Researcher: The target is a DUF7007 domain-containing protein from Alphaproteobacteria.

Target sequence: MTISTPWGTPDDEIVYAEGVTFYRTPSHGGFWLDHERNAKLHPLLRESSGWYEEDCAWSKVVFTFPELFSEKDREAALATVKHWYPDAYEAITGVALRPGESLVKDERRFKKAHVDDWVVISAIRSDRHPGMVECAATGGGARPAIAERHYLVPENEYARSGRFGFVIDEARHAFRDGPDAMEVEPREEQEPGRERASREG

Starting minibinder: DPLVELRLPGARMVITADPRARERARELLAATRRLIDGGRLTSAREIEQMIEEYADQFDAVEVEYKGKPFAFTAEDR

Co-folded model of the target and the binder:
């Protein structure tokens, strides 16, 4: 039977059992579960499409049908479910995931804690200011494209950033970097009068 | 020696390169951000394939995406 996947035409396949087939495409891939197999996934894990992509969702298939897979695959899938589908894991098992046990839960906590903070999303070592890092930051809870701010951060301080990004402390900028910290215009917008529409694109 | 670092939830990239490659590193960062913003349709393999196309321009590119690490170094050339 010819199958078209959400990622294009497959160039390889592995049949694990009736109704459980992994399809590979040039740049992606995933499991297809027929209707009978798909109905056996817990509702909190189940994808209505029957497709389970190779990066994260594949773990739902292994978690549901562990007998079809190796012990190594089962261990990797369990870790992946905890990291990426914590709500389902906790509901299914009754076991609460602690800080550090789920990337998704840890990210939610970070975003909630820093909704009013500027969080660095990219950083480049400064040529002009030795020992400093040029940081681009966005609002922690806002859409990333709304506004960016730029900061100059000491390299040793930036190196201590957490998993979800370096959190800017604007009060320390005036004290920690001395008089030549990032250009600051108190009481003023840092980009006055520049009304650029989406890069004229 | 790292020149550039990108940190996003579920993704991290570190580029080691000569400072003269700064603009090319920015291009890789922008392309990586765009693919990550693609969400469920973007795979770790797509990220890896794209970075591989840029890898000759840098001393090293180290990436982790969706818990999957990969790295490219110029010393293998």
């Amino acid at each position: 039977m010819t199958i078209s996947t959400p990622w294009g035409t497959p160039d390889d396949e592995i049949v694990y059992a009736e109704g459980v087939t992994f399809y590979r495409t040039p740049s992606h891939g995933g499991f297809w579960l027929d209707h009978e197999r798909n109905a056996k996934l817990h509702p909190l894990l189940r994808e209505s499409s029957g497709w389970y992509e190779e990066d994260c969702a594949w773990s739902k298939v292994v978690f549901t049908f562990p007998e079809l897979f190796s012990e190594k695959d089962r261990e990797a899938a369990l870790a992946t479910v905890k990291h990426w589908y914590p709500d389902a894991y906790e509901a299914i098992t009754g076991v609460a995931l602690r800080p550090g046990e789920s990337l998704v839960k840890d990210e939610r906590r970070f975003k909630k804690a820093h909704v009013d903070d500027w969080v660095v999303i990219s950083a480049i070592r400064s040529d002009r200011h030795p020992g400093m890092v040029e940081c681009a930051a966005t609002g922690g809870g806002a859409r990333p494209a709304i506004a960016e701010r730029h900061y100059l951060v000491p390299e040793n301080e930036y190196a201590r950033s957490g998993r979800f990004g370096f959190v800017i402390d604007e009060a320390r900028h005036a004290f920690r970097d001395g008089p030549d910290a990032m250009e600051v215009e108190p009481r003023e917008e840092q980009e006055p009068g520049r009304e650029r529409a989406s890069r004229e694109g | 020696d790292p020149l550039v670092e990108l940190r996003l939830p579920g993704a991290r990239m570190v580029i080691t390169a000569d400072p003269r490659a700064r603009e090319r590193a920015r291009e890789l960062l922008a392309a990586t951000r765009r693919l990550i913003d693609g969400g469920r349709l973007t795979s770790a393999r797509e990220i890896e394939q794209m970075i591989e196309e840029y890898a000759d321009q840098f001393d090293a590119v180290e990436v982790e995406y969706k818990g999957k690490p990969f790295a490219f170094t110029a010393e293998d050339r």

Modeller: Every structure and outcome here is computed rather than measured.

Researcher: What is the expected outcome of binder edit R33H relative to the start?

Modeller: Likely comparable, so the start stays. In the first helix, R33 forms a salt bridge with target E148, while histidine hydrogen-bonds to and rests against target R143. One interaction may compensate for the other.

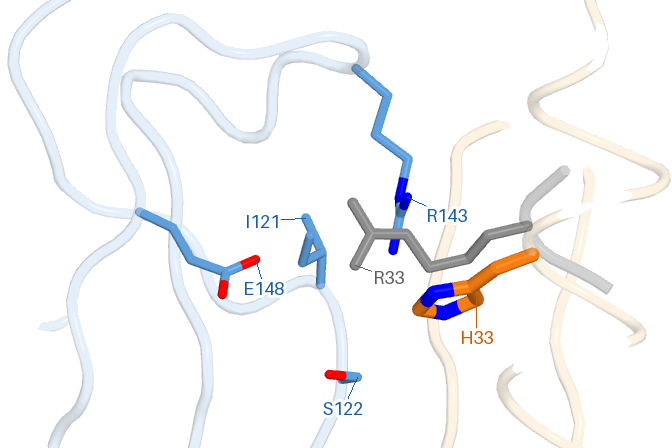
R33H, with the old side chain in gray, the new one in orange, and target residues including R143 and E148 in blue. Dashes in these pictures mark polar contacts in a single prediction; only those that persist from model to model count as bonds in the text.

Researcher: Does L6F bring stronger predicted binding than the start?

Modeller: No, predicted binding is about the same, and L6 stays. On the first strand, leucine only grazes target I121 and S122. Phenylalanine settles against S122, apparently to little benefit.

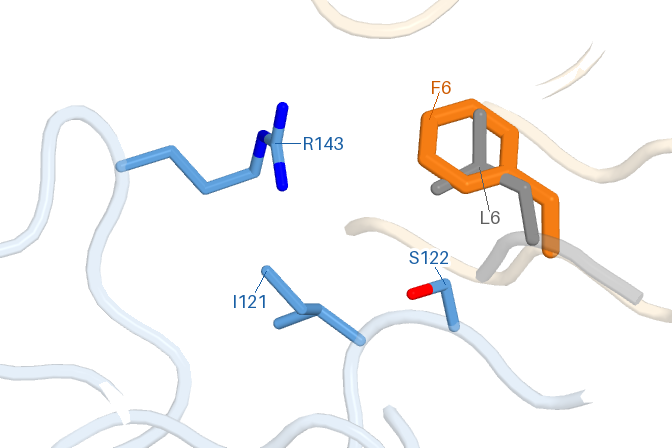
L6F with target I121, S122 and R143.

Researcher: Is P19D a help, a hindrance or neither?

Modeller: A predicted help, and it is carried forward. The loop proline has no steady target contact, whereas aspartate forms a salt bridge with target R125. Binder L3 also gains packing against that arginine, and the backbone of binder A17 hydrogen-bonds to it. The negative charge may hold R125 where both can reach it.

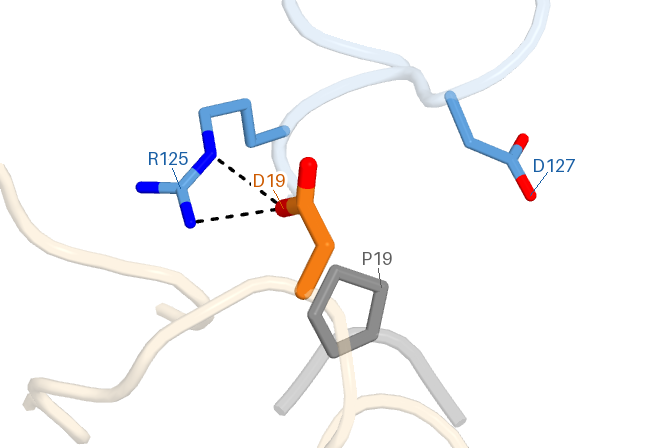
P19D with target R125 and D127.

Researcher: Were the binder to carry R45I, how would it fare against the best design so far?

Modeller: Likely far worse. From the second helix, R45 hydrogen-bonds to the target backbone at T25, P26 and H28, pairs with E54, and lies against R24, S27 and H28, despite sharing R24's charge. Isoleucine has no polar group for those bonds and keeps only the S27 contact.

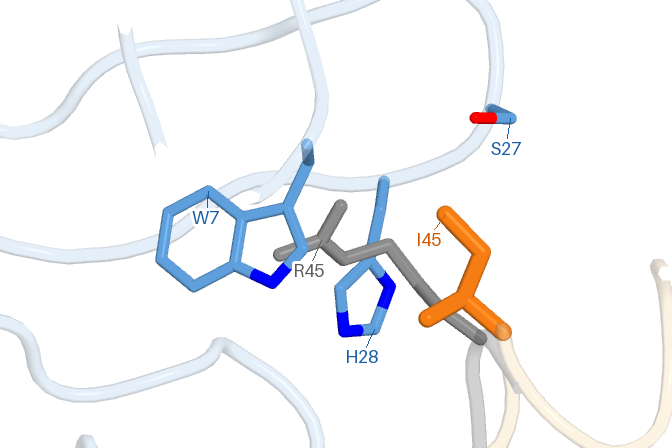
R45I with target W7, S27 and H28, the old binder laid onto the new pose.

Researcher: What is the expected outcome of R45V?

Modeller: Likely impaired, so R45 stays. Valine also retains only target S27, and binder Q49 loses its hydrogen bond to target P26. New salt bridges elsewhere seem unable to replace the arginine's network.

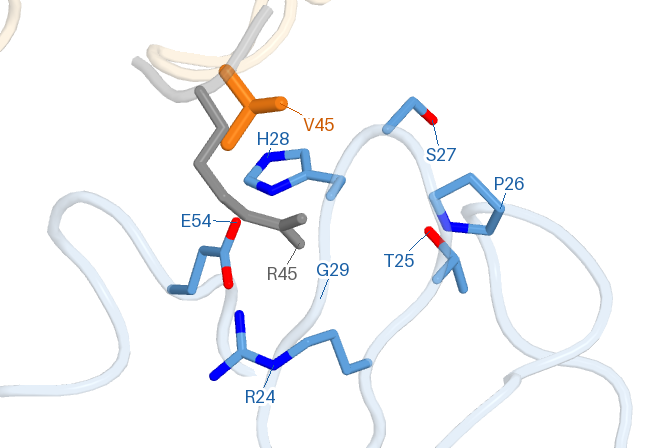
R45V with target R24 through G29 and E54.

Researcher: Does A11F strengthen predicted binding?

Modeller: No, it is expected to match the best design so far and is not kept. Neither side chain at this second-strand position steadily touches the target. Elsewhere, binder K66 trades its contacts with target D55, including a salt bridge, for packing against target W84.

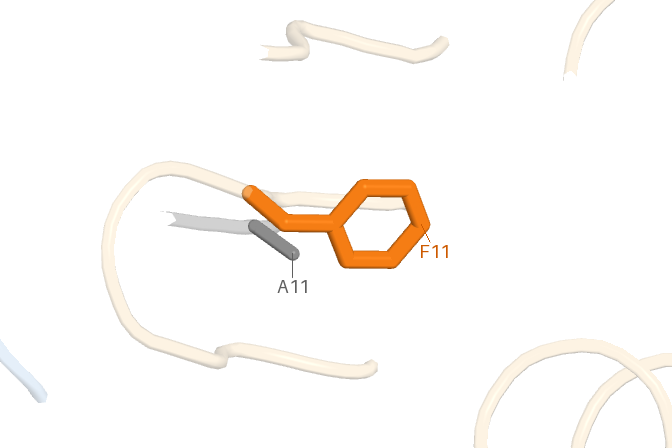
A11F, with no target residue close enough to be drawn.

Researcher: What is your verdict on R40A: help, hindrance or neither?

Modeller: A predicted hindrance. Both loop residues only brush target W7 and H28, so local contacts don't explain it. Other contacts rearrange, including loss of the bridge from binder R33 to target E148, but R33H loses that too without cost.

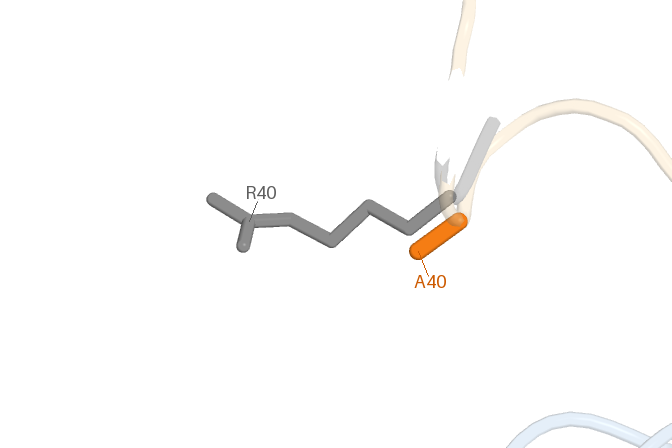
R40A, with no target residue near enough to show.

Researcher: How would a design carrying L3I fare?

Modeller: Likely worse than the best design so far. On the first strand, L3 pairs backbone to backbone with target R125 and also packs against it. Isoleucine keeps the pairing but loses the packing, and binder A17 loses its bond to R125. Branching nearer the backbone may fit this spot poorly.

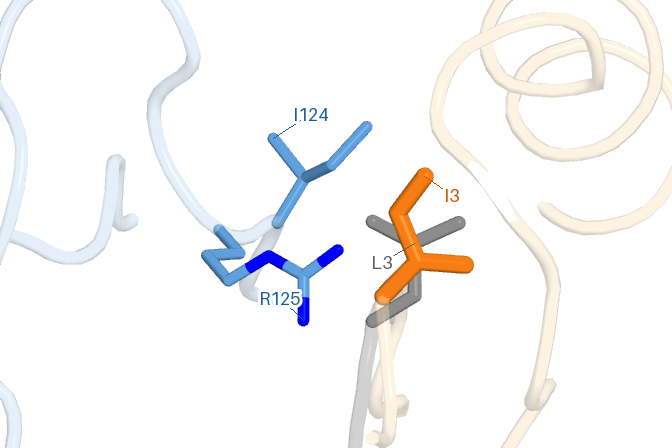
L3I with target I124 and R125.

Researcher: What outcome is expected for D19Y?

Modeller: Likely impaired, so D19 stays. Tyrosine leans on target D127 instead of bridging to target R125, and the binder L3 and A17 contacts that arrived with aspartate disappear. That suggests charge serves this position better than bulk.

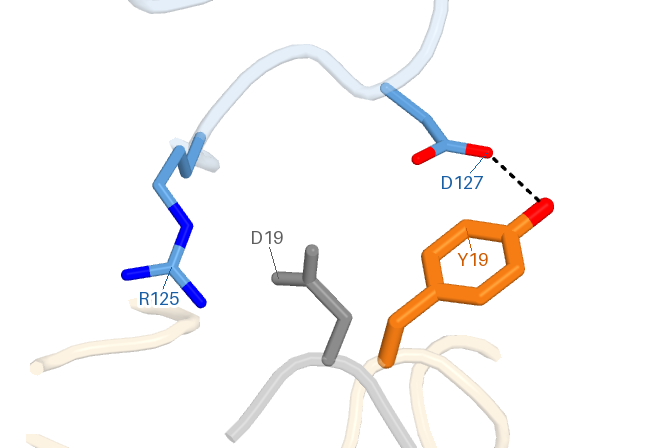
D19Y with target R125 and D127.

Researcher: Does K66Q bring stronger binding in the predictions?

Modeller: No, predicted binding weakens. This loop lysine touches target D55 and C56 and forms a salt bridge with D55. Neutral glutamine touches target C56 and W84 instead. A positive charge near D55 probably helps, although the A11F design tolerates losing the bridge itself.

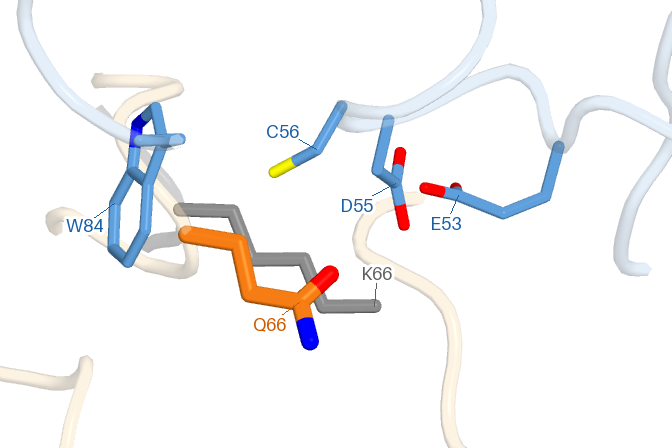
K66Q with target E53, D55, C56 and W84.

Researcher: Would K66I help, hinder or do neither?

Modeller: It is predicted to hinder, so K66 stays. The pose shifts, and isoleucine meets target L103 and R163 in place of D55 and C56. Binder K68 also loses its hydrogen bond to target E54 and its packing against D55. A hydrophobic side chain seems ill suited to this acidic patch.

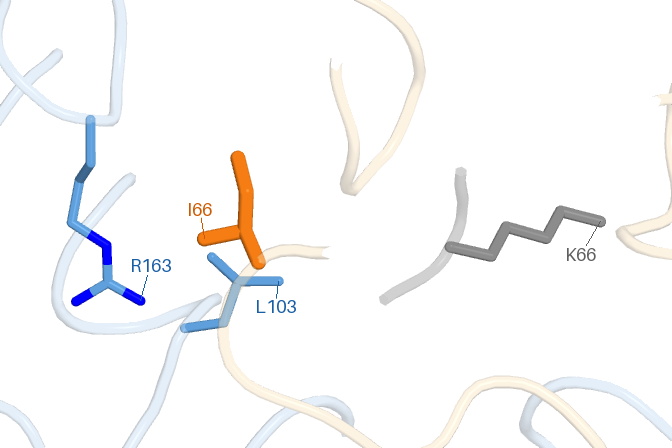
K66I with target L103 and R163, the old binder laid onto the new pose.

Researcher: Were the binder to carry L3Q, how would it compare?

Modeller: Likely worse. Glutamine preserves the backbone pairing with target R125 but replaces leucine's packing with a hydrogen bond, and binder A17 again loses its bond to R125. As with isoleucine, the missing packing may be the cost.

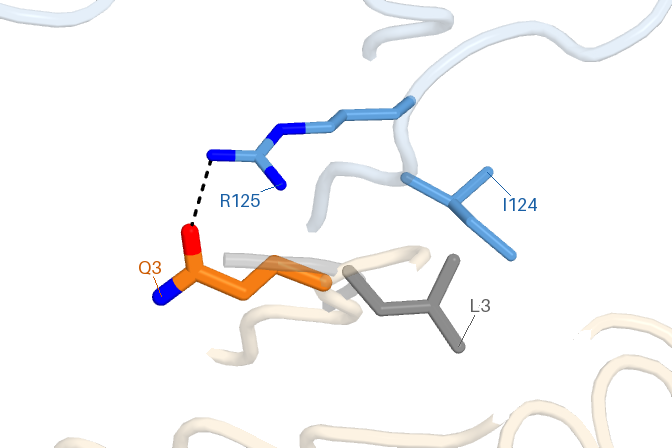
L3Q with target I124 and R125.

Researcher: Give me the expected outcome of L3P.

Modeller: Likely greatly impaired, so L3 stays. Proline lacks the backbone NH used in strand pairing, and both the pairing and the packing with target R125 go. Binder P2, E5 and R7 also lose hydrogen bonds to target R125, Y158 and R163 respectively, suggesting that the disturbance spreads along the strand.

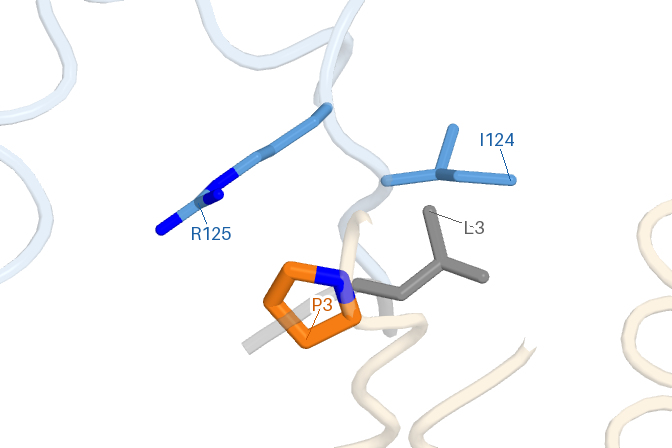
L3P with target I124 and R125.

Researcher: Does E46Q improve predicted binding?

Modeller: No, modelled binding roughly matches the best design so far, and E46 stays. Either side chain rests against target S27 from the second helix, so the charge appears dispensable.

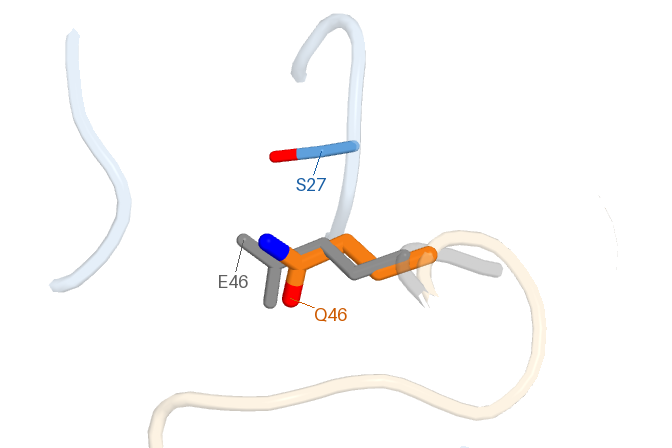
E46Q with target S27.

Researcher: What is your verdict on R22Y?

Modeller: A hindrance in the predictions. At this first-helix position, tyrosine preserves arginine's packing against target I124 and D127 and its hydrogen bond to the target's R125 backbone. The salt bridge to D127 goes, as does binder A17's bond to R125, and either loss could contribute.

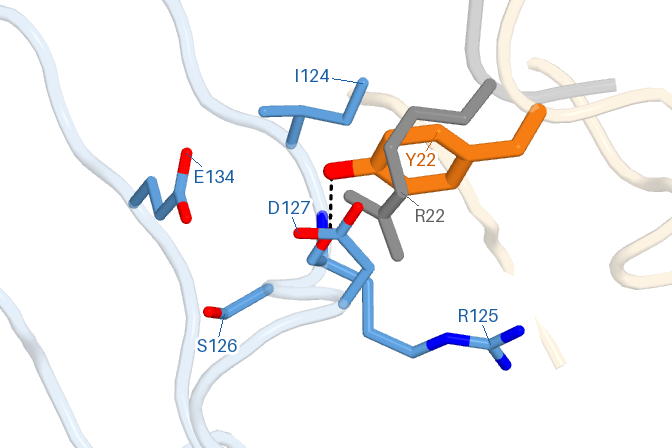
R22Y with target I124 through D127 and E134.

Researcher: How would the binder fare with K68R?

Modeller: Likely on par with the best design so far, so K68 stays. On the fourth strand, arginine keeps the salt bridge to target D55 but gives up lysine's packing there and its hydrogen bond to the target's E54 backbone. Retaining the charge may be enough.

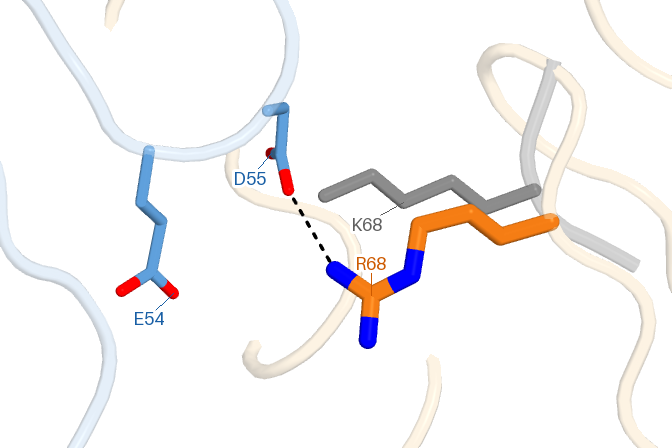
K68R with target E54 and D55.

Researcher: What is the expected outcome of V4A?

Modeller: Likely improved, and it is carried forward. Valine and alanine both sit against target I124 from the first strand. Elsewhere, binder R26 gains a salt bridge with target E134, and binder K66 gains contact with target W84. The smaller side chain may let the binder settle better, but both gains also occur in designs that don't improve, so the cause is uncertain.

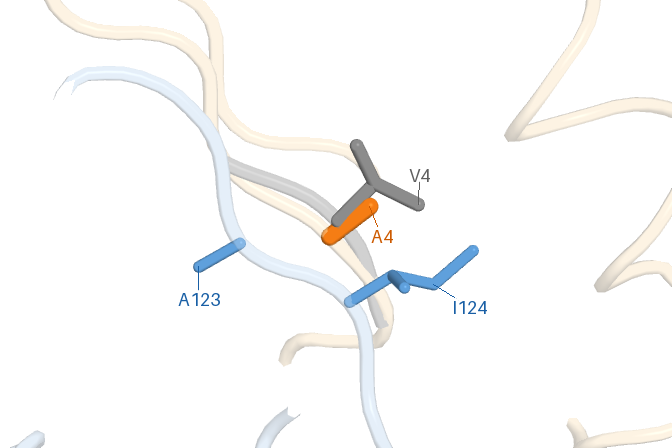
V4A with target A123 and I124.

Researcher: Which design ranks best overall?

Modeller: P19D+V4A, which is predicted to bind far better than the start, with a confidently modelled interface.

Its sequence: DPLAELRLPGARMVITADDRARERARELLAATRRLIDGGRLTSAREIEQMIEEYADQFDAVEVEYKGKPFAFTAEDR

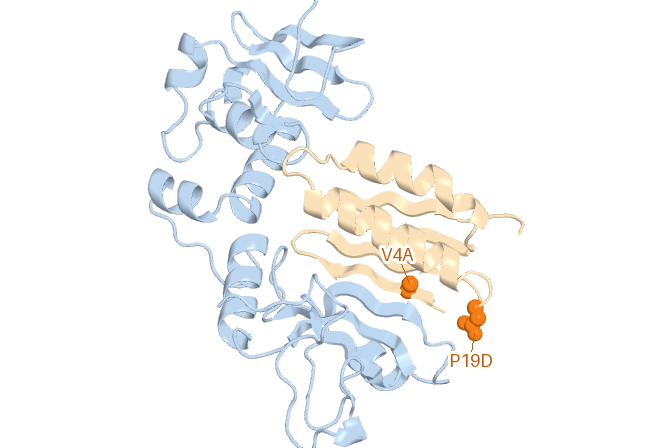
The final complex, with the target in pale blue, the binder in pale orange and the P19D+V4A side chains as orange spheres.

Researcher: What does this target want from a binder?

Modeller: The predictions favor a strand whose backbone at binder positions 3, 5 and 7 pairs with target R125, A123 and I121, with leucine at 3 and a small alanine at 4. Beside it, they favor complementary charges: binder D19 for target R125, and binder R22 for target D127.

On the other patch, they favor binder R45 bonding to target E54 and the backbone around P26, with positive side chains at binder 66 and 68 near target D55. Binder R40 is also preferred over alanine, for unclear reasons, while binder positions 6, 11, 33 and 46 tolerate the edits tried.

In the binder, the predictions argue against removing the charges at 19, 22 and 66, and most strongly against proline at 3 or a hydrophobic replacement such as isoleucine at 45.